Reshaping a minibinder against a DUF3261 protein

The starting design is a helical minibinder of 66 residues that lays its first helix against a DUF3261 domain-containing protein from Chitinibacteraceae. All structures and outcomes here are model predictions, so experiments might show something different.

Target sequence: MLEVSAFGPLAQSELLTLTAGEHVVAFTARVESDGETLRVVAITPTGQRLFSITRQGNQLITEPGPLWPAQMPLAAVWRDFEMTHARANAQLGADWRRIEQNGGEEWWFRQQRQAQIVREDGKITLIRPEYQLSIEVLPE

Starting design: MSELYKLVEEILKNSPELARETLEHVRKRDPEAPELYKKFAKENPDLSKSETIREFLKIYYEKKQR

The two are predicted to dock like this:
């Protein structure tokens, strides 16, 4: 798990689009960090809370809302956040590698590719075998 | 909302790793869950290990939401 400083200070709203099979779901998230504490709050298009994730030091605090499917672990959502938001100079754990590609990167744990990331102007797409996550930073 | 639940079901159907992670979380938080899982596995011996985990979780969360 990366240090909170790996994501820098930031304050932004994001449109997240999840795709798996024929299913597509969009929601927004507010991401705020001062470099020591980071919070992600996800909201449906109608303003209902889906979940929150807080990082304090080495702690990961996850709070699913009533609308969030409990079978989907928020720790997995946090891992996707790390891959999509880590700064290029982030210190990775010993078993992790980040391999740069034109327009993005691949993330590997030991000898297994975990995800591919495609970065375009204003849009990040994380690609896993089972789903895709698209992230667009929203204007303020 | 129902689309998000269907999407998550699709993800877990195709990700044995995430399903195992969820099962481990359930086992740590619910002291009855290890016994419930063993019973489900015994009653459904034809399922693969990954199928057993996914089907158990589906039933487990349907019951707990009621």
């Amino acid at each position: 798990m990366l240090e909170v400083s790996a994501f820098g200070p930031l304050a932004q709203s994001e449109l997240l689009t999840l795709t798996a099979g024929e299913h597509v779901v969009a929601f927004t998230a507010r991401v705020e960090s001062d470099g020591e504490t980071l919070r992600v709050v996800a909201i449906t298009p109608t303003g209902q809370r889906l979940f929150s994730i807080t990082r304090q030091g080495n702690q990961l605090i996850t709070e699913p809302g009533p609308l969030w499917p409990a079978q989907m672990p928020l720790a997995a959502v946090w891992r996707d956040f790390e891959m999509t938001h880590a700064r290029a100079n982030a210190q990775l754990g010993a078993d992790w590698r980040r391999i740069e590609q034109n327009g993005g990167e691949e993330w590997w744990f030991r000898q297994q590719r975990q995800a591919q990331i495609v970065r375009e102007d204003g849009k990040i797409t994380l690609i896993r075998p089972e789903y895709q996550l698209s992230i667009e930073v929203l204007p303020e | 909302m129902s689309e998000l639940y269907k999407l998550v079901e699709e993800i877990l159907k195709n990700s044995p790793e995430l399903a195992r992670e969820t099962l481990e979380h359930v086992r740590k938080r619910d002291p009855e869950a290890p016994e419930l899982y063993k019973k489900f596995a015994k009653e459904n011996p034809d399922l693969s290990k990954s199928e057993t985990i996914r089907e158990f979780l589906k039933i487990y969360y349907e019951k707990k939401q009621r």

Helix 1 spans two stretches of the target, one from L18 to V25 and a loop from W68 to P73. Helices 2 and 4 also reach that loop, and the binder's E21 forms a salt bridge with the target's R79. Each variant is made from the current lead and compared with it, and every change is in the binder.

Q: What does E10N/T22A/H25D/A33V do? E10 rests on target A20, T22 hydrogen-bonds to the backbone of target Q71, and H25 and A33 make no lasting contact.

A: The variant is superior by the score and becomes the current lead. N10 still meets target A20, A22 trades the hydrogen bond for contact with target P73, and D25 and V33 stay off the interface. A methyl group may suit the nonpolar proline ring, though no change is isolated.

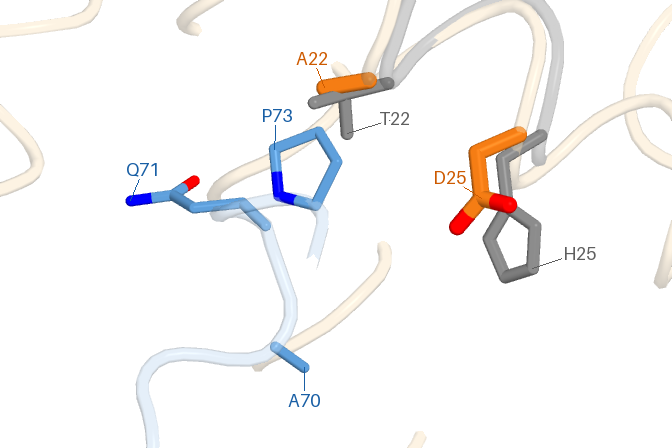
T22A and H25D near target A70, Q71 and P73, with old side chains gray, new ones orange and target residues blue. Throughout, dashed lines are the polar contacts of just the one model drawn; the text counts only contacts that most of the models share.

Q: How does Y5A/K6R/L7Q/Y61W fare? Y5 touches target P69, K6 target H23, and Y61 target A70 and Q71. L7 nestles among target L18, T19, A20, H23, V24 and V25.

A: By the score, it is far inferior. Q7 hydrogen-bonds to the target backbone at L18 and H23, and R6 keeps its contact. A5 nearly loses target P69 while W61 reaches it. Burying an amide beside nonpolar side chains may cost more than the new bonds repay.

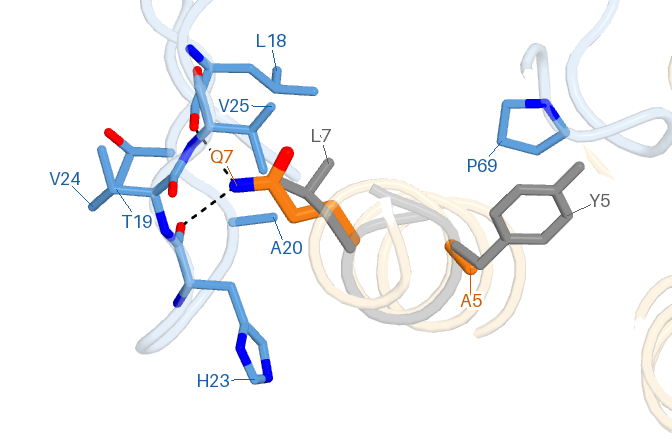
L7Q and Y5A with target L18, A20, H23, V25 and P69.

Q: What about L4N/N10L? L4 lies against target V25, W68 and P69, and N10 against target A20.

A: This pair is far inferior by the score, and the binder cannot be placed reliably. Putting polar asparagine into a hydrophobic cluster is a plausible cause.

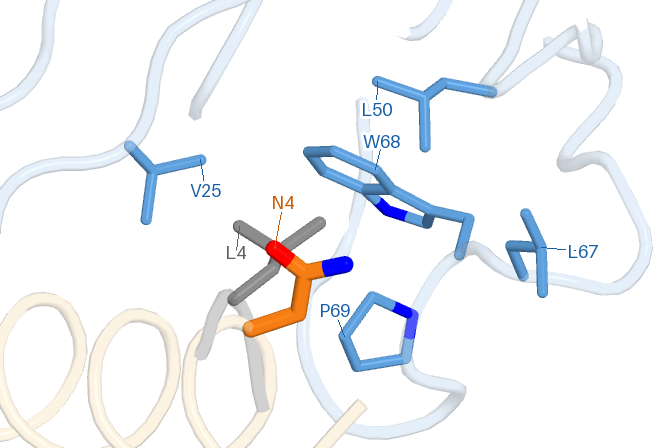
L4N beside target V25, W68 and P69.

Q: What happens with K6R/L7H? K6 leans on target H23, and L7 occupies the patch around target L18, A20 and V25.

A: The result is much inferior by the score, with no dependable binding geometry. Histidine's rigid, polar ring may fit the patch poorly, although K6R could contribute.

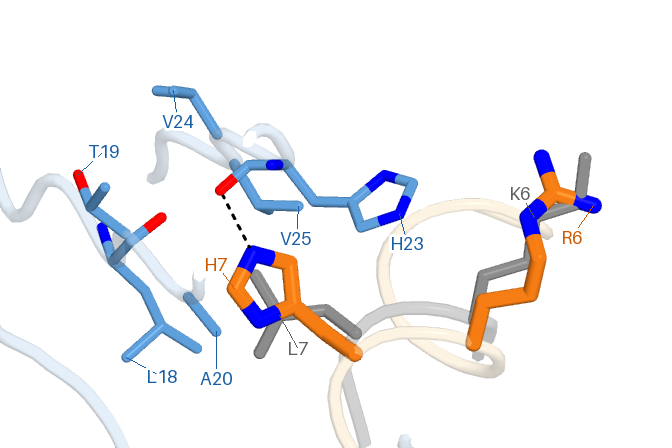
L7H and K6R with target L18, A20, H23 and V25.

Q: Where does E3K/L12W/S15D/E21L lead? E3 hydrogen-bonds to target H23 and touches target V25. L12 meets target Q71, S15 target E130, and E21 target P73 and R79.

A: It is far inferior by the score, and the binder sits differently. K3 only grazes target H23, W12 meets target P73, and L21 meets target M1. D15 takes over the salt bridge to target R79 and touches target W96. Relocating the negative charge may help pull the binder out of position.

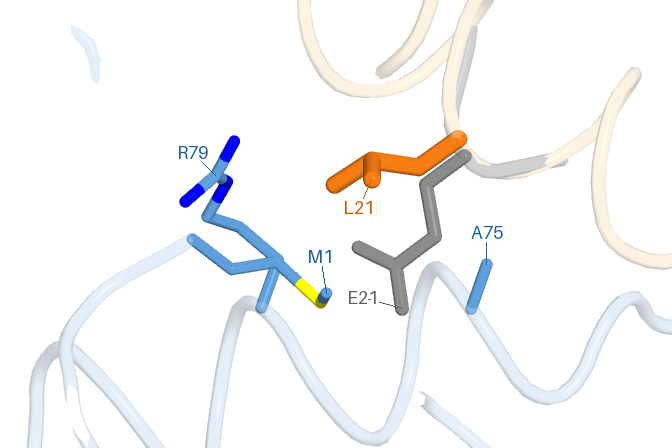
E21L near target M1, A75 and R79, with the old binder laid onto the variant's pose.

Q: How does L7N/S15G compare? L7 sits in the patch by target V25, and S15, in a loop, touches target E130.

A: The score marks it as far inferior, and its placement is uncertain. Asparagine brings polarity to a largely nonpolar site, and glycine may loosen the loop.

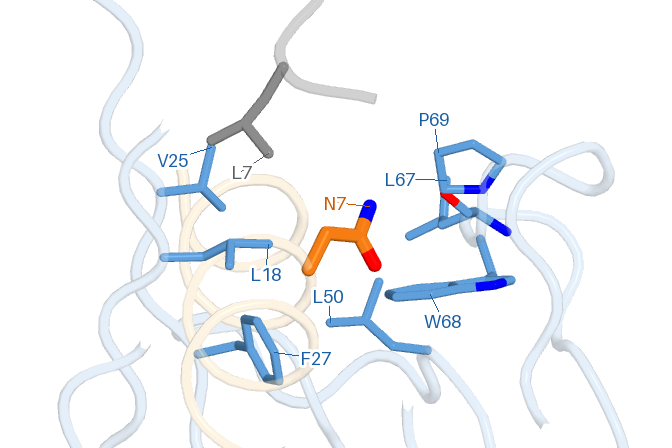
L7N, laid onto the earlier design's pose, near target L18, V25, W68 and P69.

Q: What comes of K6G/I11Y? K6 contacts target H23, while I11 lies against target A20 and Y131.

A: This variant is inferior by the score, by a wide margin. Y11 reaches target M72, E130 and Y131, but G6 scarcely meets target H23, and binder E3 loses its packing against target H23 and V25. New contacts appear, including a hydrogen bond from binder Y5 to the backbone of target L67. The larger ring may displace helix 1, or glycine may destabilize it.

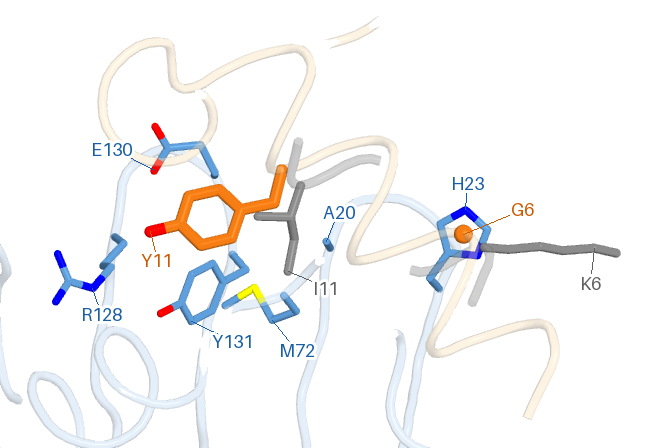
I11Y and K6G with target A20, H23, M72, E130 and Y131.

Q: What does M1S/K6E do? M1 rests on target T44 and L67, and K6 on target H23.

A: It is superior by the score, so both changes join the current lead. S1 only brushes target L67, and E6 keeps the contact with target H23. The contacts do not explain the gain, though serine and glutamate generally suit the beginning of a helix.

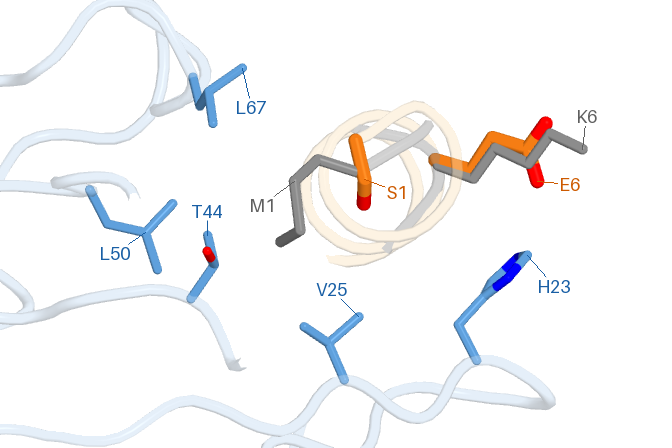
M1S and K6E near target H23, T44 and L67.

Q: How does L4K/E6Y/L7M/L18F turn out? L4 touches target V25, W68 and P69, E6 target H23, and L7 the patch around target A20. The binder's L18 lightly skirts target M72, P73, A76, R79 and Y131.

A: By the score it is far inferior, and no trustworthy arrangement emerges. A charge at the hydrophobic position 4 is a likely problem, but the other changes may share the blame.

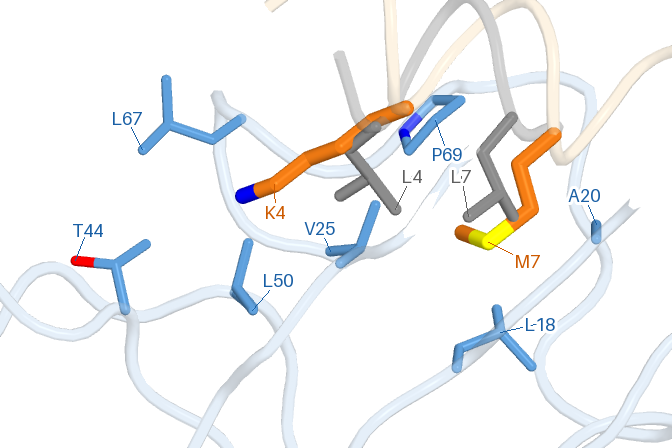
L7M and L4K with target L18, A20, V25 and P69.

Q: And I11Y/E21V? I11 contacts target A20 and Y131, and E21 touches target P73 while pairing with target R79.

A: The pair proves far inferior by the score, leaving the binder's position unresolved. Valine cannot form the salt bridge, and tyrosine may be too bulky at position 11.

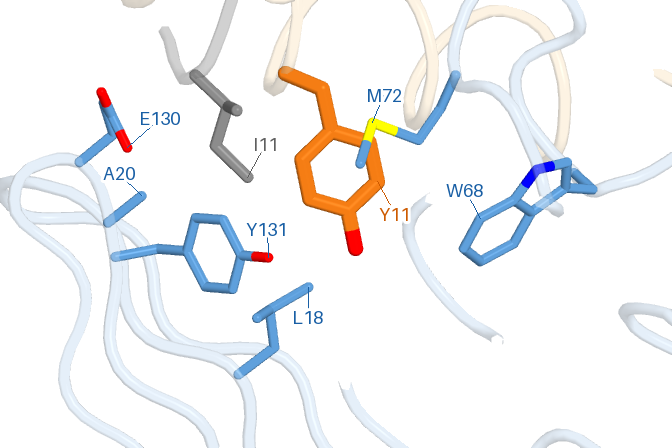
I11Y, laid onto the earlier design's pose, among target A20, M72, E130 and Y131.

Q: What follows from L7W/A22M? L7 lies among target L18, T19, A20, H23 and V25, and A22 against target P73.

A: The variant is much inferior by the score and has no reliable placement. Both side chains grow, so crowding is a reasonable guess.

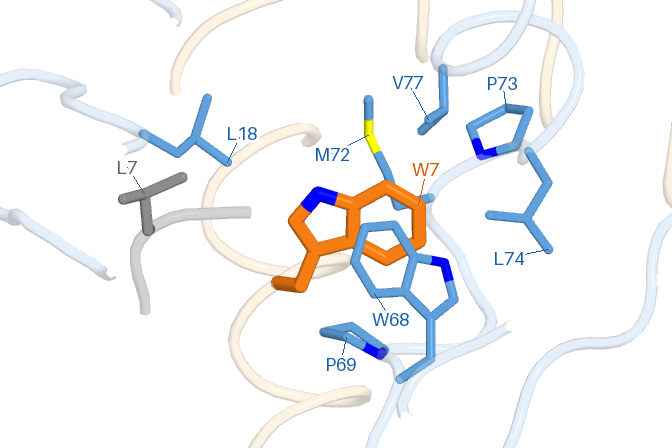
L7W, laid onto the earlier design's pose, near target L18, W68, P69 and M72.

Q: How about L7Y/Y61M? L7 occupies that same patch, and Y61, on helix 4, touches target A70 and Q71.

A: It comes out far inferior by the score, with a geometry too uncertain to read. Position 7 may lack room for an aromatic ring, though the effect of Y61M cannot be separated.

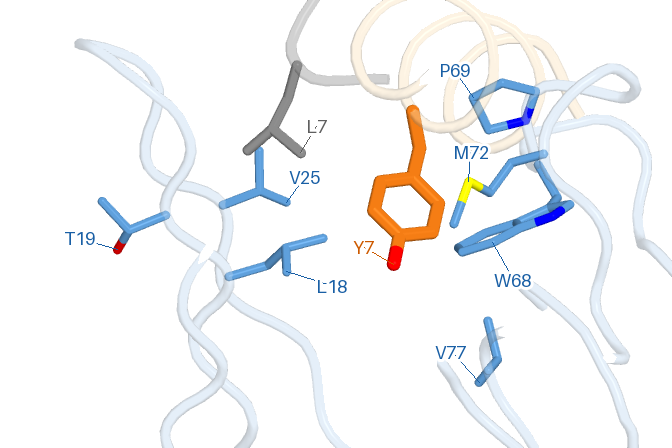
L7Y, laid onto the earlier design's pose, near target L18, V25, W68 and M72.

Q: What does L7A/Y61A do? Again, L7 contacts the patch around target A20 and V25, and Y61 contacts target A70 and Q71.

A: This variant is superior by the score and becomes the current lead. A7 only skims its patch, and A61 retains target Q71. Elsewhere, binder I11 gains target L18, D25 gains target P73 and Y60 gains target A70, while E21 loses target P73. Smaller side chains may let neighboring residues settle against the target. Leucine's broad contact at position 7 is evidently dispensable here, although neither change can take the credit alone.

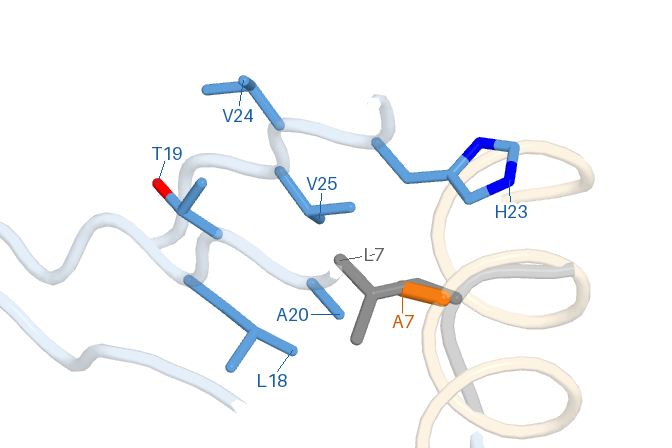
L7A facing target L18, A20, H23 and V25.

Q: What happens with L18V/R29F? The binder's L18 touches target M72, and R29 hydrogen-bonds to target T62 and lies against target P64.

A: The score finds it far inferior. V18 has no persistent contact, F29 shifts to target L60, and binder L57 and Y60 lose target Q71 and A70, respectively. Valine's shorter reach and the missing hydrogen bond may both loosen this side of the interface.

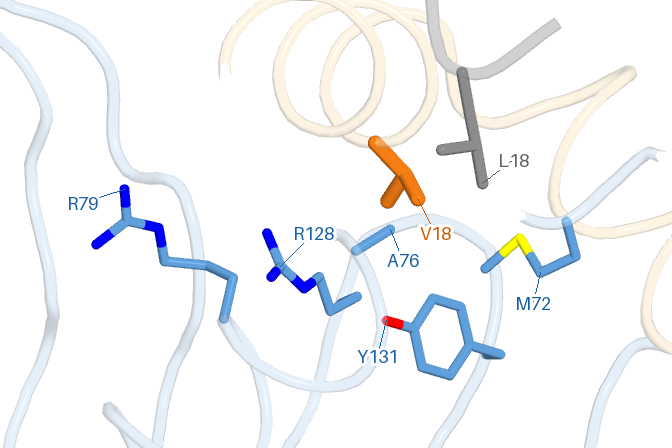
L18V near target M72, A76, R79 and Y131.

Q: How does A7V/N10L compare? A7 lightly touches target L18, A20, H23 and V25, and N10 grazes target A20, G21 and H23.

A: It is about level by the score, so the current lead stays. V7 fits against target L18, H23 and V25, L10 meets target A20, and E6 gains a hydrogen bond to target H23. Binder E21 regains target P73, but I11 loses target A20. Modest nonpolar side chains seem tolerated here, without the added contact bringing a clear benefit.

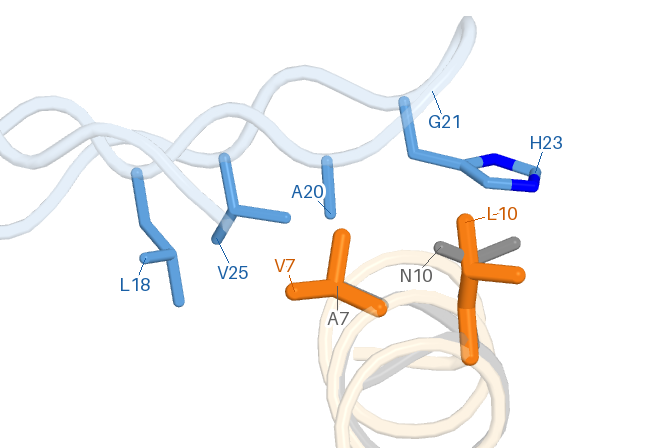
A7V and N10L with target L18, A20, H23 and V25.

Q: What about S15D/E21D/A22V/A61I? S15 touches target E130, E21 pairs with target R79, A22 meets target P73, and A61 meets target Q71.

A: The combination is far inferior by the score, and the binder adopts another pose. D21, V22 and I61 keep their predecessors' partners, but D15 again turns to target R79 and W96. Both variants with S15D reposition the binder, suggesting that aspartate is pushed from the target's acidic E130 toward the arginine.

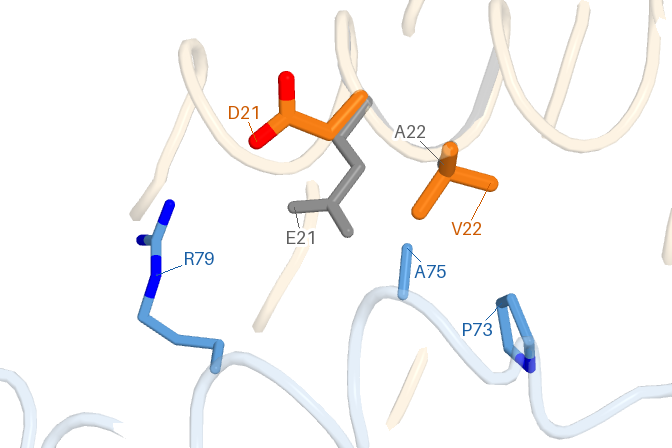
E21D and A22V near target P73, A75 and R79, with the old binder laid onto the variant's pose.

Q: What comes of Y5S/L18D? Y5 rests on target P69, and the binder's L18 on target M72.

A: By the score, the variant is inferior. S5 hardly reaches target P69, and D18 sits close to target E130. Binder A7 gains contact with target H23, while I11 loses target L18. Repulsion between the acids and lost packing against the proline are both plausible causes.

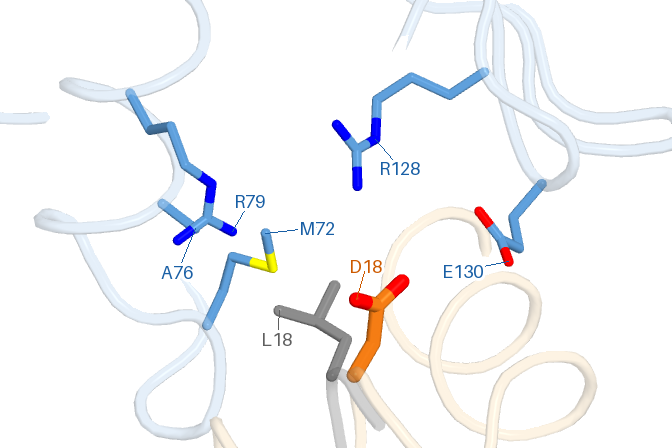
L18D near target M72, R79, R128 and E130.

The best design overall is the lead produced by L7A/Y61A. It carries M1S/K6E/L7A/E10N/T22A/H25D/A33V/Y61A, is far superior to the start by the score, and has a confidently predicted interface.

Final design: SSELYEAVENILKNSPELAREALEDVRKRDPEVPELYKKFAKENPDLSKSETIREFLKIYAEKKQR

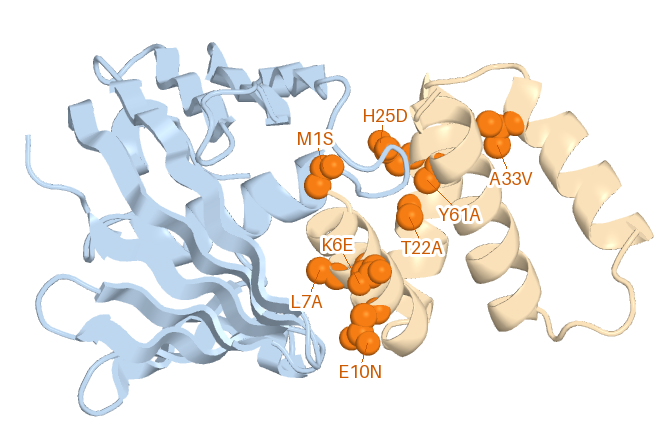
The final complex, with the target pale blue, the binder pale orange and side chains that differ from the start as orange spheres.

The predictions favor a binder with a nonpolar face on helix 1. Binder L4 covers target V25, W68 and P69, Y5 and V8 lie on the target loop around P69, and I11 meets target L18, A20 and Y131. Alongside them, E3 hydrogen-bonds to target H23. Position 7 does best with a small nonpolar residue, alanine or valine, in designs that also carry A61.

On helix 2, the favored arrangement has leucine at position 18 against target M72, alanine at 22 against target P73, glutamate at 21 paired with target R79, and arginine at 29 bonded to target T62. Helix 4 covers target A70 and Q71 through L57, Y60, a small A61 and K64.

Because the changes always come in groups, what to avoid is an inference. The predictions disfavor variants with polar or charged residues at position 4, polar or aromatic residues at 7, tyrosine at 11, or aspartate at 15 or 18 near target E130, as well as those that remove the acid at 21. They favor compact nonpolar side chains in the middle of the interface, with matched polar partners around its edge.